Target, a bacterial DUF739 domain-containing protein: MIDVAKLKGKIAEKGTSQVKLAKILNITPKTFYDKMKKGVFTNIEIEMLVKELDIKNPMEIFFAD

Starting nanobody, numbered sequentially along the chain: QVQLVETGGGLVQPGGSLRLSCTASGYISNEVLMNWVRQAPGKGLEWLSGIFVDRGIKAYVDSVKGRFTISRDNAKNTLYLQMNSLQPDDTAVYFCARVNLNPMRGSSRTYWGQGTQVTVSS

Co-folded model of the target and the binder:
């Protein structure tokens, strides 16, 4: 489903953090960490992450086989 | 079921432009990511661009940013790819793909069109 390793790589590439992204998504850092562990984000959260991280291929990261 | 039909491909000179269309049949949910993907001769699939239908958020691969524009006409259930400044390396079969963000049980997550050929040559 979600390729968490690639998502973490993108976060590092953009020089941001899970704490900063949690603020953007209007959730706590703990909730963000839990979503990363589970690999489960809502559709709105995925769209916000694609926009904020300038993700080039959402199919590859969020809809991986 | 959803069917996707791509049109607008053809032969074009370097520097030219084409607009691809992808028309979806049937009732279309807005909880989808619509995508353009291409396959050049002897190569794998290359994702080019996507649009989240509900909010209109767009994404592009760097190699086409500024040359290709993804857009959608909600009234016609049609996805577009405007391709400008085409070069021989853009020669490929272009597919549209529909990814269901919240698929119902028993339905497919991804639907593909048949593809349309784009050839950029002198």
């Amino acid at each position: 489903m979600i390729d968490v390793a690639k998502l973490k790589g993108k976060i590092a590439e953009k020089g941001t953090s899970q704490v900063k992204l949690a603020k953007i998504l209007n959730i706590t850092p703990k909730t963000f960490y839990d979503k990363m562990k589970k690999g489960v984000f809502t559709n709105i959260e995925i769209e916000m992450l694609v926009k904020e991280l300038d993700i080039k291929n959402p199919m590859e990261i969020f809809f991986a086989d | 079921q959803v069917q996707l039909v791509e049109t607008g491909g053809g032969l074009v000179q370097p520097g030219g432009s084409l607009r691809l269309s992808c028309t979806a049949s049937g009732y279309i949910s807005n909880e989808v990511l619509m995508n353009w993907v291409r396959q050049a001769p002897g190569k794998g699939l290359e994702w080019l661009s996507g649009i989240f239908v509900d909010r209109g958020i767009k994404a592009y691969v760097d190699s086409v940013k500024g040359r290709f524009t993804i857009s959608r006409d909600n009234a016609k259930n049609t996805l577009y790819l405007q391709m400008n400044s085409l070069q021989p390396d853009d020669t490929a079969v272009y597919f549209c793909a529909r990814v269901n963000l919240n698929p119902m049980r028993g339905s497919s997550r991804t639907y593909w069109g048949q593809g349309t050929q784009v050839t950029v040559s002198s």

All structures and effects were computed by comparing predicted interfaces, and none was measured.

The first step, Asn35Val in CDR1, was computed to be highly unfavorable. Asn35 had rested against the target's Met59, and with valine the nanobody could not be placed reliably. A hydrophobic residue might seem a natural partner for methionine, but the site may need asparagine's polar amide or dislike branching near the backbone. The starting design remained the parent sequence.

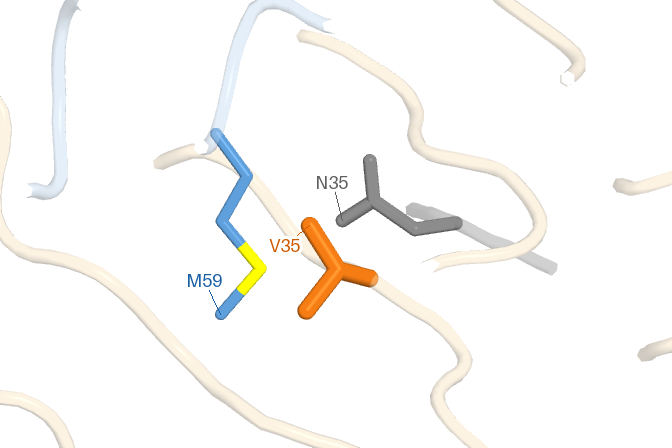
Asn35Val beside the target's Met59, with the old side chain in gray, the new one in orange and the target in blue. Only one of the repeated predictions is pictured each time, with dashes for its possible hydrogen bonds; only those that persist from model to model count as bonds in the text.

With Asp54His in CDR2, the modelled interface improved. Aspartate had held a negative charge close to the target's Glu47, whereas histidine lay against the target's Ile44. Relief of charge repulsion was a likely reason, perhaps helped by the new contact. The swap entered the parent sequence.

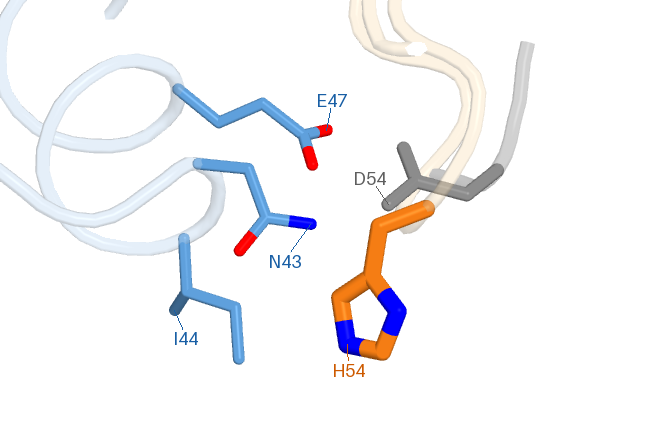
Asp54His with the target's Asn43, Ile44 and Glu47.

Val53Glu/Arg105Thr, spanning CDR2 and CDR3, was computed to be favorable, and both swaps were carried forward. Position 53 had no steady contact with the target before or after, and position 105 only grazed the target's Val40 in either form. The contacts did not explain the gain or show which swap supplied it.

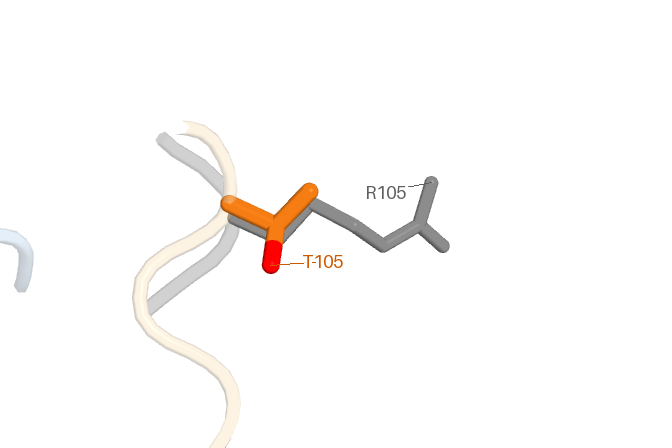
Arg105Thr, with no target residue near enough to be drawn.

The next step, Asn35Ile/Arg55Asn, made the modelled interface deteriorate sharply and was dropped. In the parent sequence, Asn35 met the target's Met59, while Arg55 in CDR2 lay against the target's Glu47 and hydrogen-bonded to it through the backbone. The variant had no dependable binding position. Either swap could have been responsible, although isoleucine at 35 echoed the earlier result with valine.

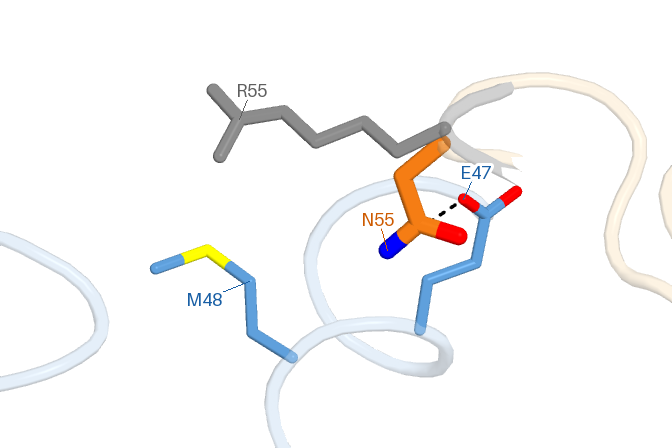
Arg55Asn beside the target's Glu47 and Met48.

Ile57Thr in CDR2 improved the modelled interface and joined the parent sequence. Isoleucine had leaned on the target's Glu47 and Lys51, with a backbone hydrogen bond to Glu47. Threonine gave up Lys51 but kept the Glu47 interactions and added a hydrogen bond from its side chain. A hydroxyl probably suited that carboxylate better than a purely hydrocarbon neighbor did.

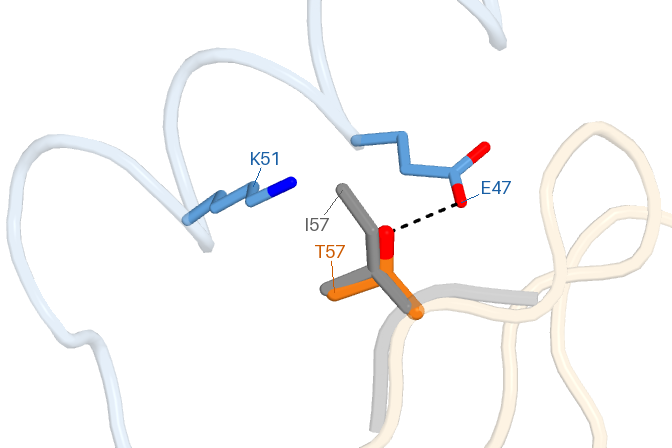
Ile57Thr with the target's Glu47 and Lys51.

In CDR3, Leu101Phe/Gly106Pro was computed to be unfavorable. Leu101 had touched the target's Asn43 and Phe63, and phenylalanine retained only Phe63. Proline settled against the target's Val40, which glycine had merely brushed, and the binder's Arg55 picked up the target's Met48. These additions may have been outweighed by an awkward ring at 101 or a stiffened loop. Neither swap was kept.

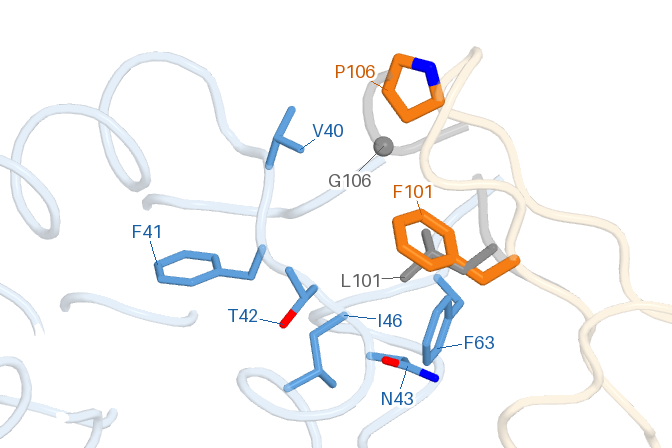
Leu101Phe/Gly106Pro among target residues including Val40, Asn43 and Phe63.

After Ala97Trp, at the base of CDR3, the modelled interface deteriorated severely. Both side chains contacted the target's Met59, but its other partners changed: the binder's framework Trp112 lost contact with it, and the binder's Leu33 gained one. This suggested that the bulky indole disturbed a snug arrangement around the methionine. Alanine stayed.

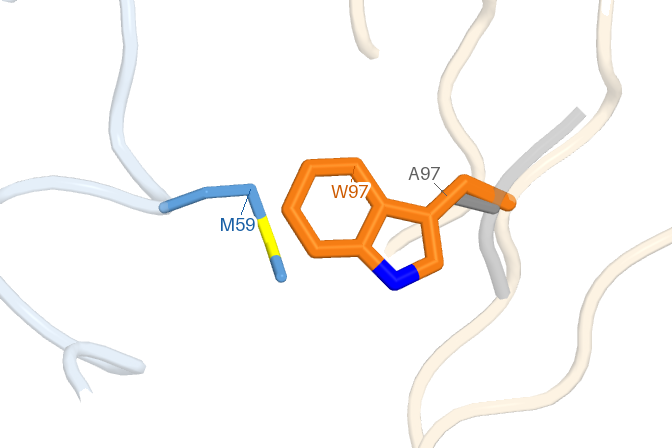
Ala97Trp next to the target's Met59.

Phe52Arg in CDR2 was computed to be strongly unfavorable and was discarded. Phenylalanine had covered the target's Ile46, Glu47, Val50 and Pro58, and the arginine variant yielded no trustworthy complex. Although Glu47 offered an opposite charge, the patch was mostly nonpolar, and a flexible, charged chain was probably a poor substitute for the ring.

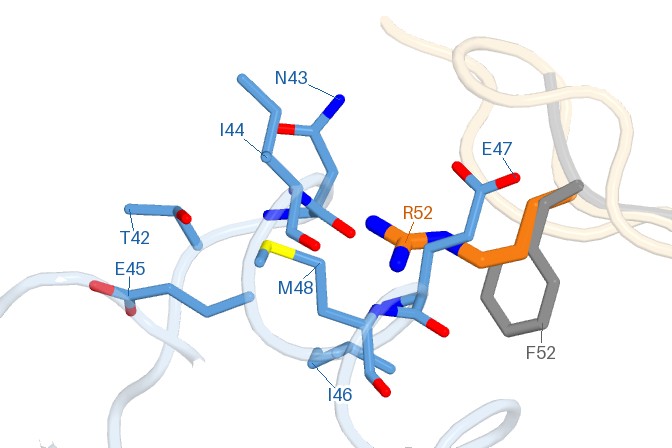
Phe52Arg laid onto the parent sequence's pose, with target residues Thr42 through Met48.

Gly56Ile, in the same loop, caused a large deterioration of the modelled interface. Glycine's backbone had hydrogen-bonded to the target's Glu47; isoleucine lost that bond and hardly reached the residue. Its beta-branched side chain may have pushed the turn out of the shape the bond required. The parent sequence kept glycine.

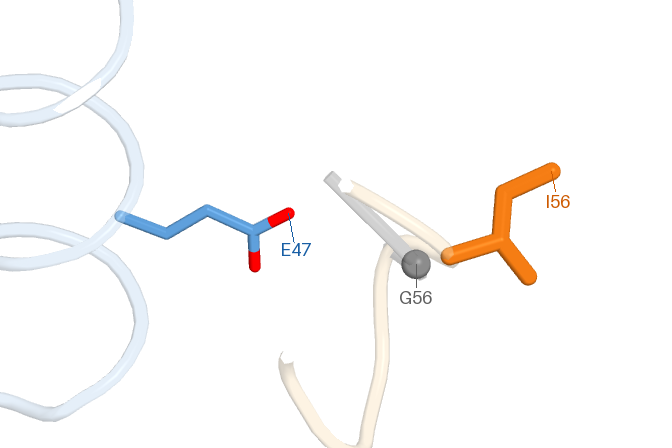
Gly56Ile beside the target's Glu47.

The paired CDR2 swaps His54Ala/Thr57His were computed to be favorable, giving a new parent sequence. Alanine traded histidine's packing against the target's Ile44 for glancing contacts with Asn43, Ile44 and Glu47. His57 lacked threonine's side-chain hydrogen bond, but it kept the backbone bond and packing at the target's Glu47 and also reached Lys51. Neither swap was isolated, though the result implied that histidine at 54 and a hydroxyl at 57 were both replaceable.

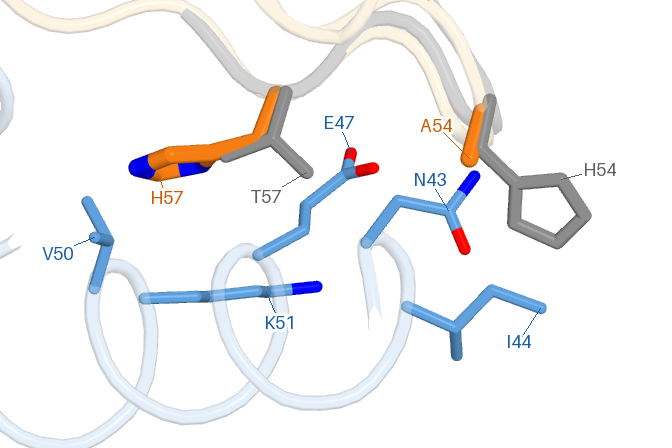
His54Ala/Thr57His with the target's Asn43, Ile44, Glu47, Val50 and Lys51.

Leu101Met left the modelled interface essentially unchanged. In this parent sequence, leucine contacted only the target's Phe63, while methionine extended to Thr42, Asn43 and Ile46 as well. The wider reach brought no predicted benefit, possibly because ordering a flexible side chain carries a cost. Leucine was retained.

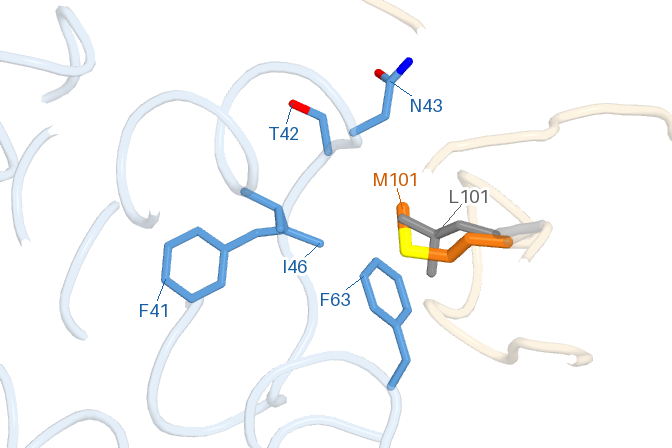
Leu101Met among the target's Phe41, Thr42, Asn43, Ile46 and Phe63.

With Phe52Tyr/Ala59Ile in CDR2, the modelled interface deteriorated greatly, and the pair was set aside. Tyrosine held on to the target's Ile46 and Glu47 but lost Val50 and Pro58. Isoleucine met Val50, whereas alanine had skimmed the target's Ile55 and Lys56. Farther away, the binder's Leu101 parted from the target's Phe63. The added hydroxyl, the larger residue at 59 or both may have shifted the nanobody on the hydrophobic surface.

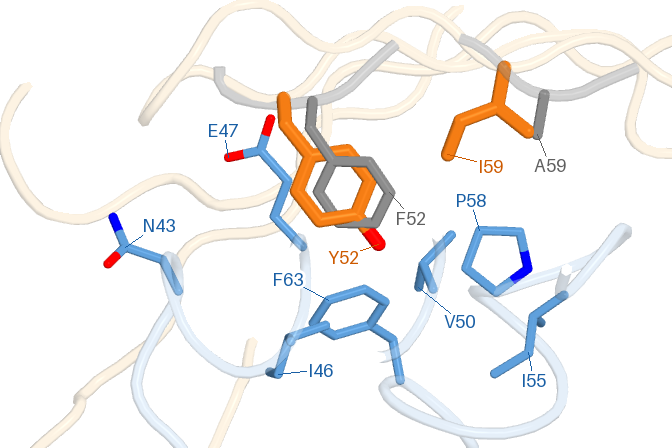
Phe52Tyr/Ala59Ile with target residues including Ile46, Glu47, Val50, Ile55 and Pro58.

His57Ser/Met104Glu was computed to be unfavorable and was not adopted. Serine behaved much like the earlier threonine, adding a side-chain hydrogen bond to the target's Glu47 while losing Lys51. In CDR3, Met104 had made no lasting contact, and glutamate only brushed the target's Val40. The smaller side chain at 57 or the new charge at 104 could have accounted for the decline, which the extra hydrogen bond did not prevent.

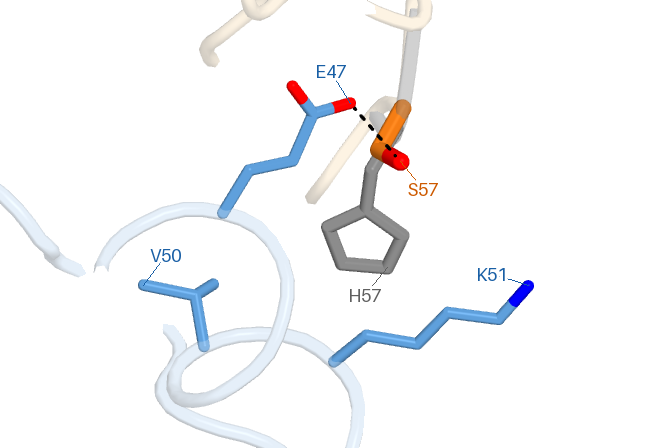
His57Ser beside the target's Glu47, Val50 and Lys51.

Combining CDR1 and CDR2 swaps in Val32Phe/Gly56His made the modelled interface deteriorate steeply. Valine had sat against the target's Asn43 and Phe63; phenylalanine kept Asn43 but exchanged Phe63 for Ile46 and Phe62. The binder's Phe52 meanwhile lost its own contact with Ile46. Because His56 preserved the backbone bond to the target's Glu47, crowding by the new ring at 32 was a plausible cause, but that swap was never tested alone. The parent sequence stood.

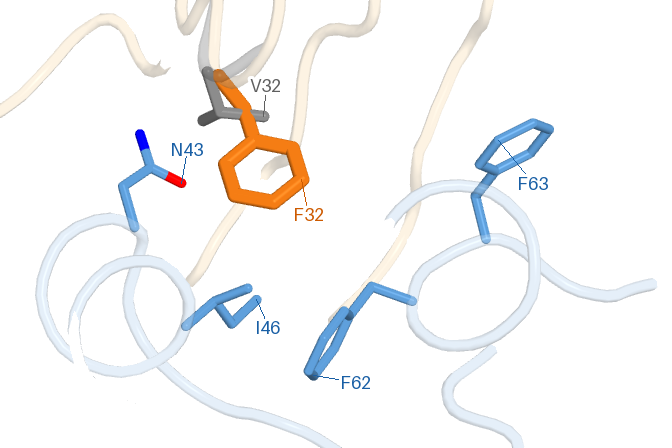
Val32Phe with the target's Asn43, Ile46, Phe62 and Phe63.

The step Leu101Phe/Gly106Leu was computed to be unfavorable and went no further. Phenylalanine contacted the target's Phe63 just as leucine had, and Leu106 pressed on the target's Val40, where glycine had only grazed Met1 and Val40. Both variants carrying Phe101 had also replaced Gly106, so the cost of the ring could not be separated from that of losing a flexible glycine.

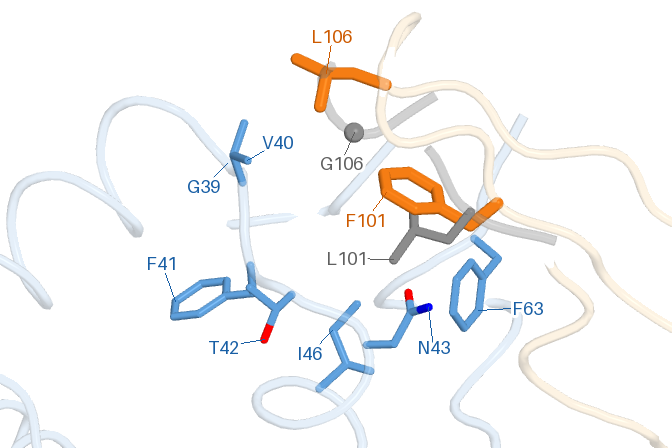
Leu101Phe/Gly106Leu with target residues Gly39 through Asn43, Ile46 and Phe63.

Gly56Tyr was computed to be roughly neutral, and glycine stayed in the parent sequence. The backbone hydrogen bond to the target's Glu47 survived, and the ring added no contact. Position 56 could therefore accept a large residue, which suggested that isoleucine's problem had been its branching and the lost bond more than its size.

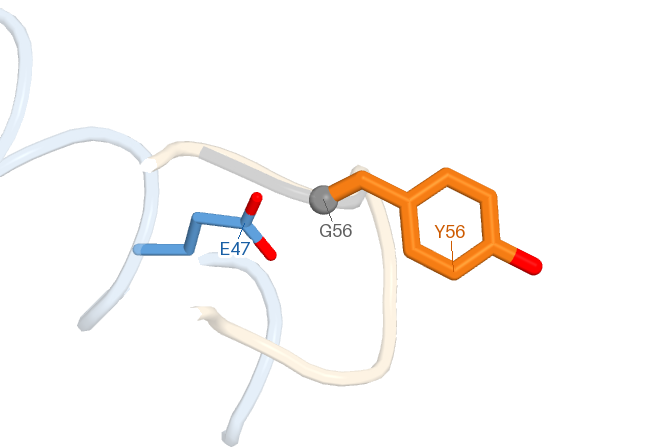
Gly56Tyr next to the target's Glu47.

When Phe52Arg was repeated on the updated parent sequence, the modelled interface again deteriorated drastically. The ring's contacts with the target's Ile46, Glu47, Val50 and Pro58 gave way to a complex that could not be predicted with confidence. The intervening swaps at binder positions 54 and 57 had evidently made arginine no more acceptable.

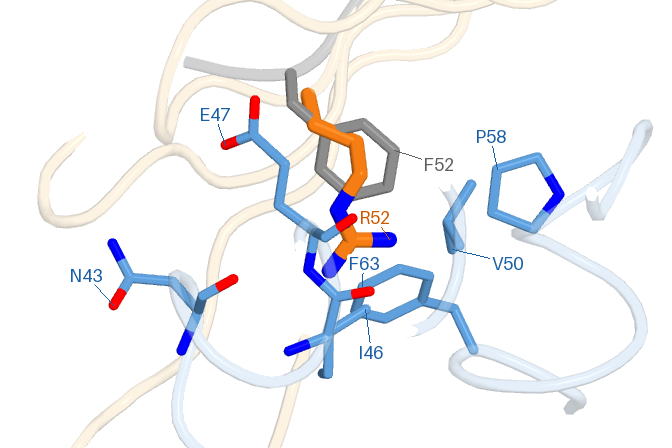
Phe52Arg laid onto the parent sequence's pose, with the target's Asn43, Ile46, Glu47, Val50, Pro58 and Phe63.

Ala59Gln made little difference to the modelled interface. Where alanine had lightly touched the target's Ile55 and Lys56, glutamine lay against the target's Val50 and Ile55 and hydrogen-bonded to its Asp54 and the backbone of Ile55. The binder's Tyr60 also gained a backbone bond to the target's Lys56. The new bonds may only have repaid the cost of removing water from polar groups, and the swap was not kept.

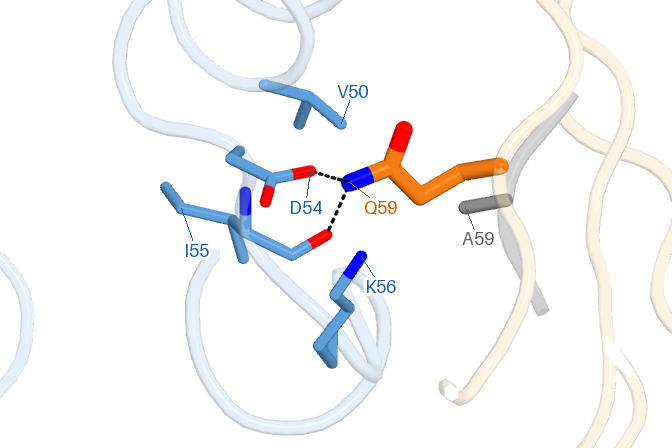
Ala59Gln with the target's Val50, Asp54, Ile55 and Lys56.

The best design overall carried Val53Glu/Asp54Ala/Ile57His/Arg105Thr. It was computed to be far more favorable than the start, and its interface was predicted with confidence.

Its sequence was: QVQLVETGGGLVQPGGSLRLSCTASGYISNEVLMNWVRQAPGKGLEWLSGIFEARGHKAYVDSVKGRFTISRDNAKNTLYLQMNSLQPDDTAVYFCARVNLNPMTGSSRTYWGQGTQVTVSS

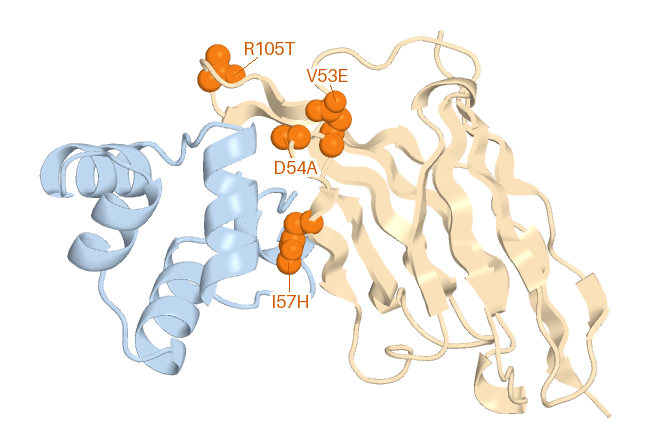
The whole final complex, with the target in pale blue, the binder in pale orange and the side chains that differ from the start as orange spheres.

The predictions favored a binder that fitted closely over the target's hydrophobic Ile46, Val50, Pro58, Met59 and Phe63. On the binder, Phe52 covered the first three, and Val32, Leu33, Val99 and Leu101 supplied aliphatic side chains around the target's Phe63, with methionine an equal alternative at 101. Asn35, a small Ala97 and the framework's Trp47 and Trp112 surrounded the target's Met59. Of these binder positions, 33, 47, 99 and 112 were never varied, so their roles rested on contacts alone.

Around the target's Glu47, the predictions favored a CDR2 that offered backbone hydrogen bonds from positions 55 to 57, with an uncharged residue at 54, glycine or tyrosine at 56, and threonine or histidine at 57. Ala54 with His57 was the best pairing tried.

The single swaps to avoid were valine at 35, arginine at 52, isoleucine at 56 and tryptophan at 97. Phenylalanine at 32 or 101, isoleucine at 35 or 59, tyrosine at 52 and replacements for Gly106 were suspect, but only on the evidence of paired swaps. Added contacts did not reliably improve the modelled interface; what the predictions favored was preserving the hydrophobic fit while giving the target's Glu47 compatible neighbors.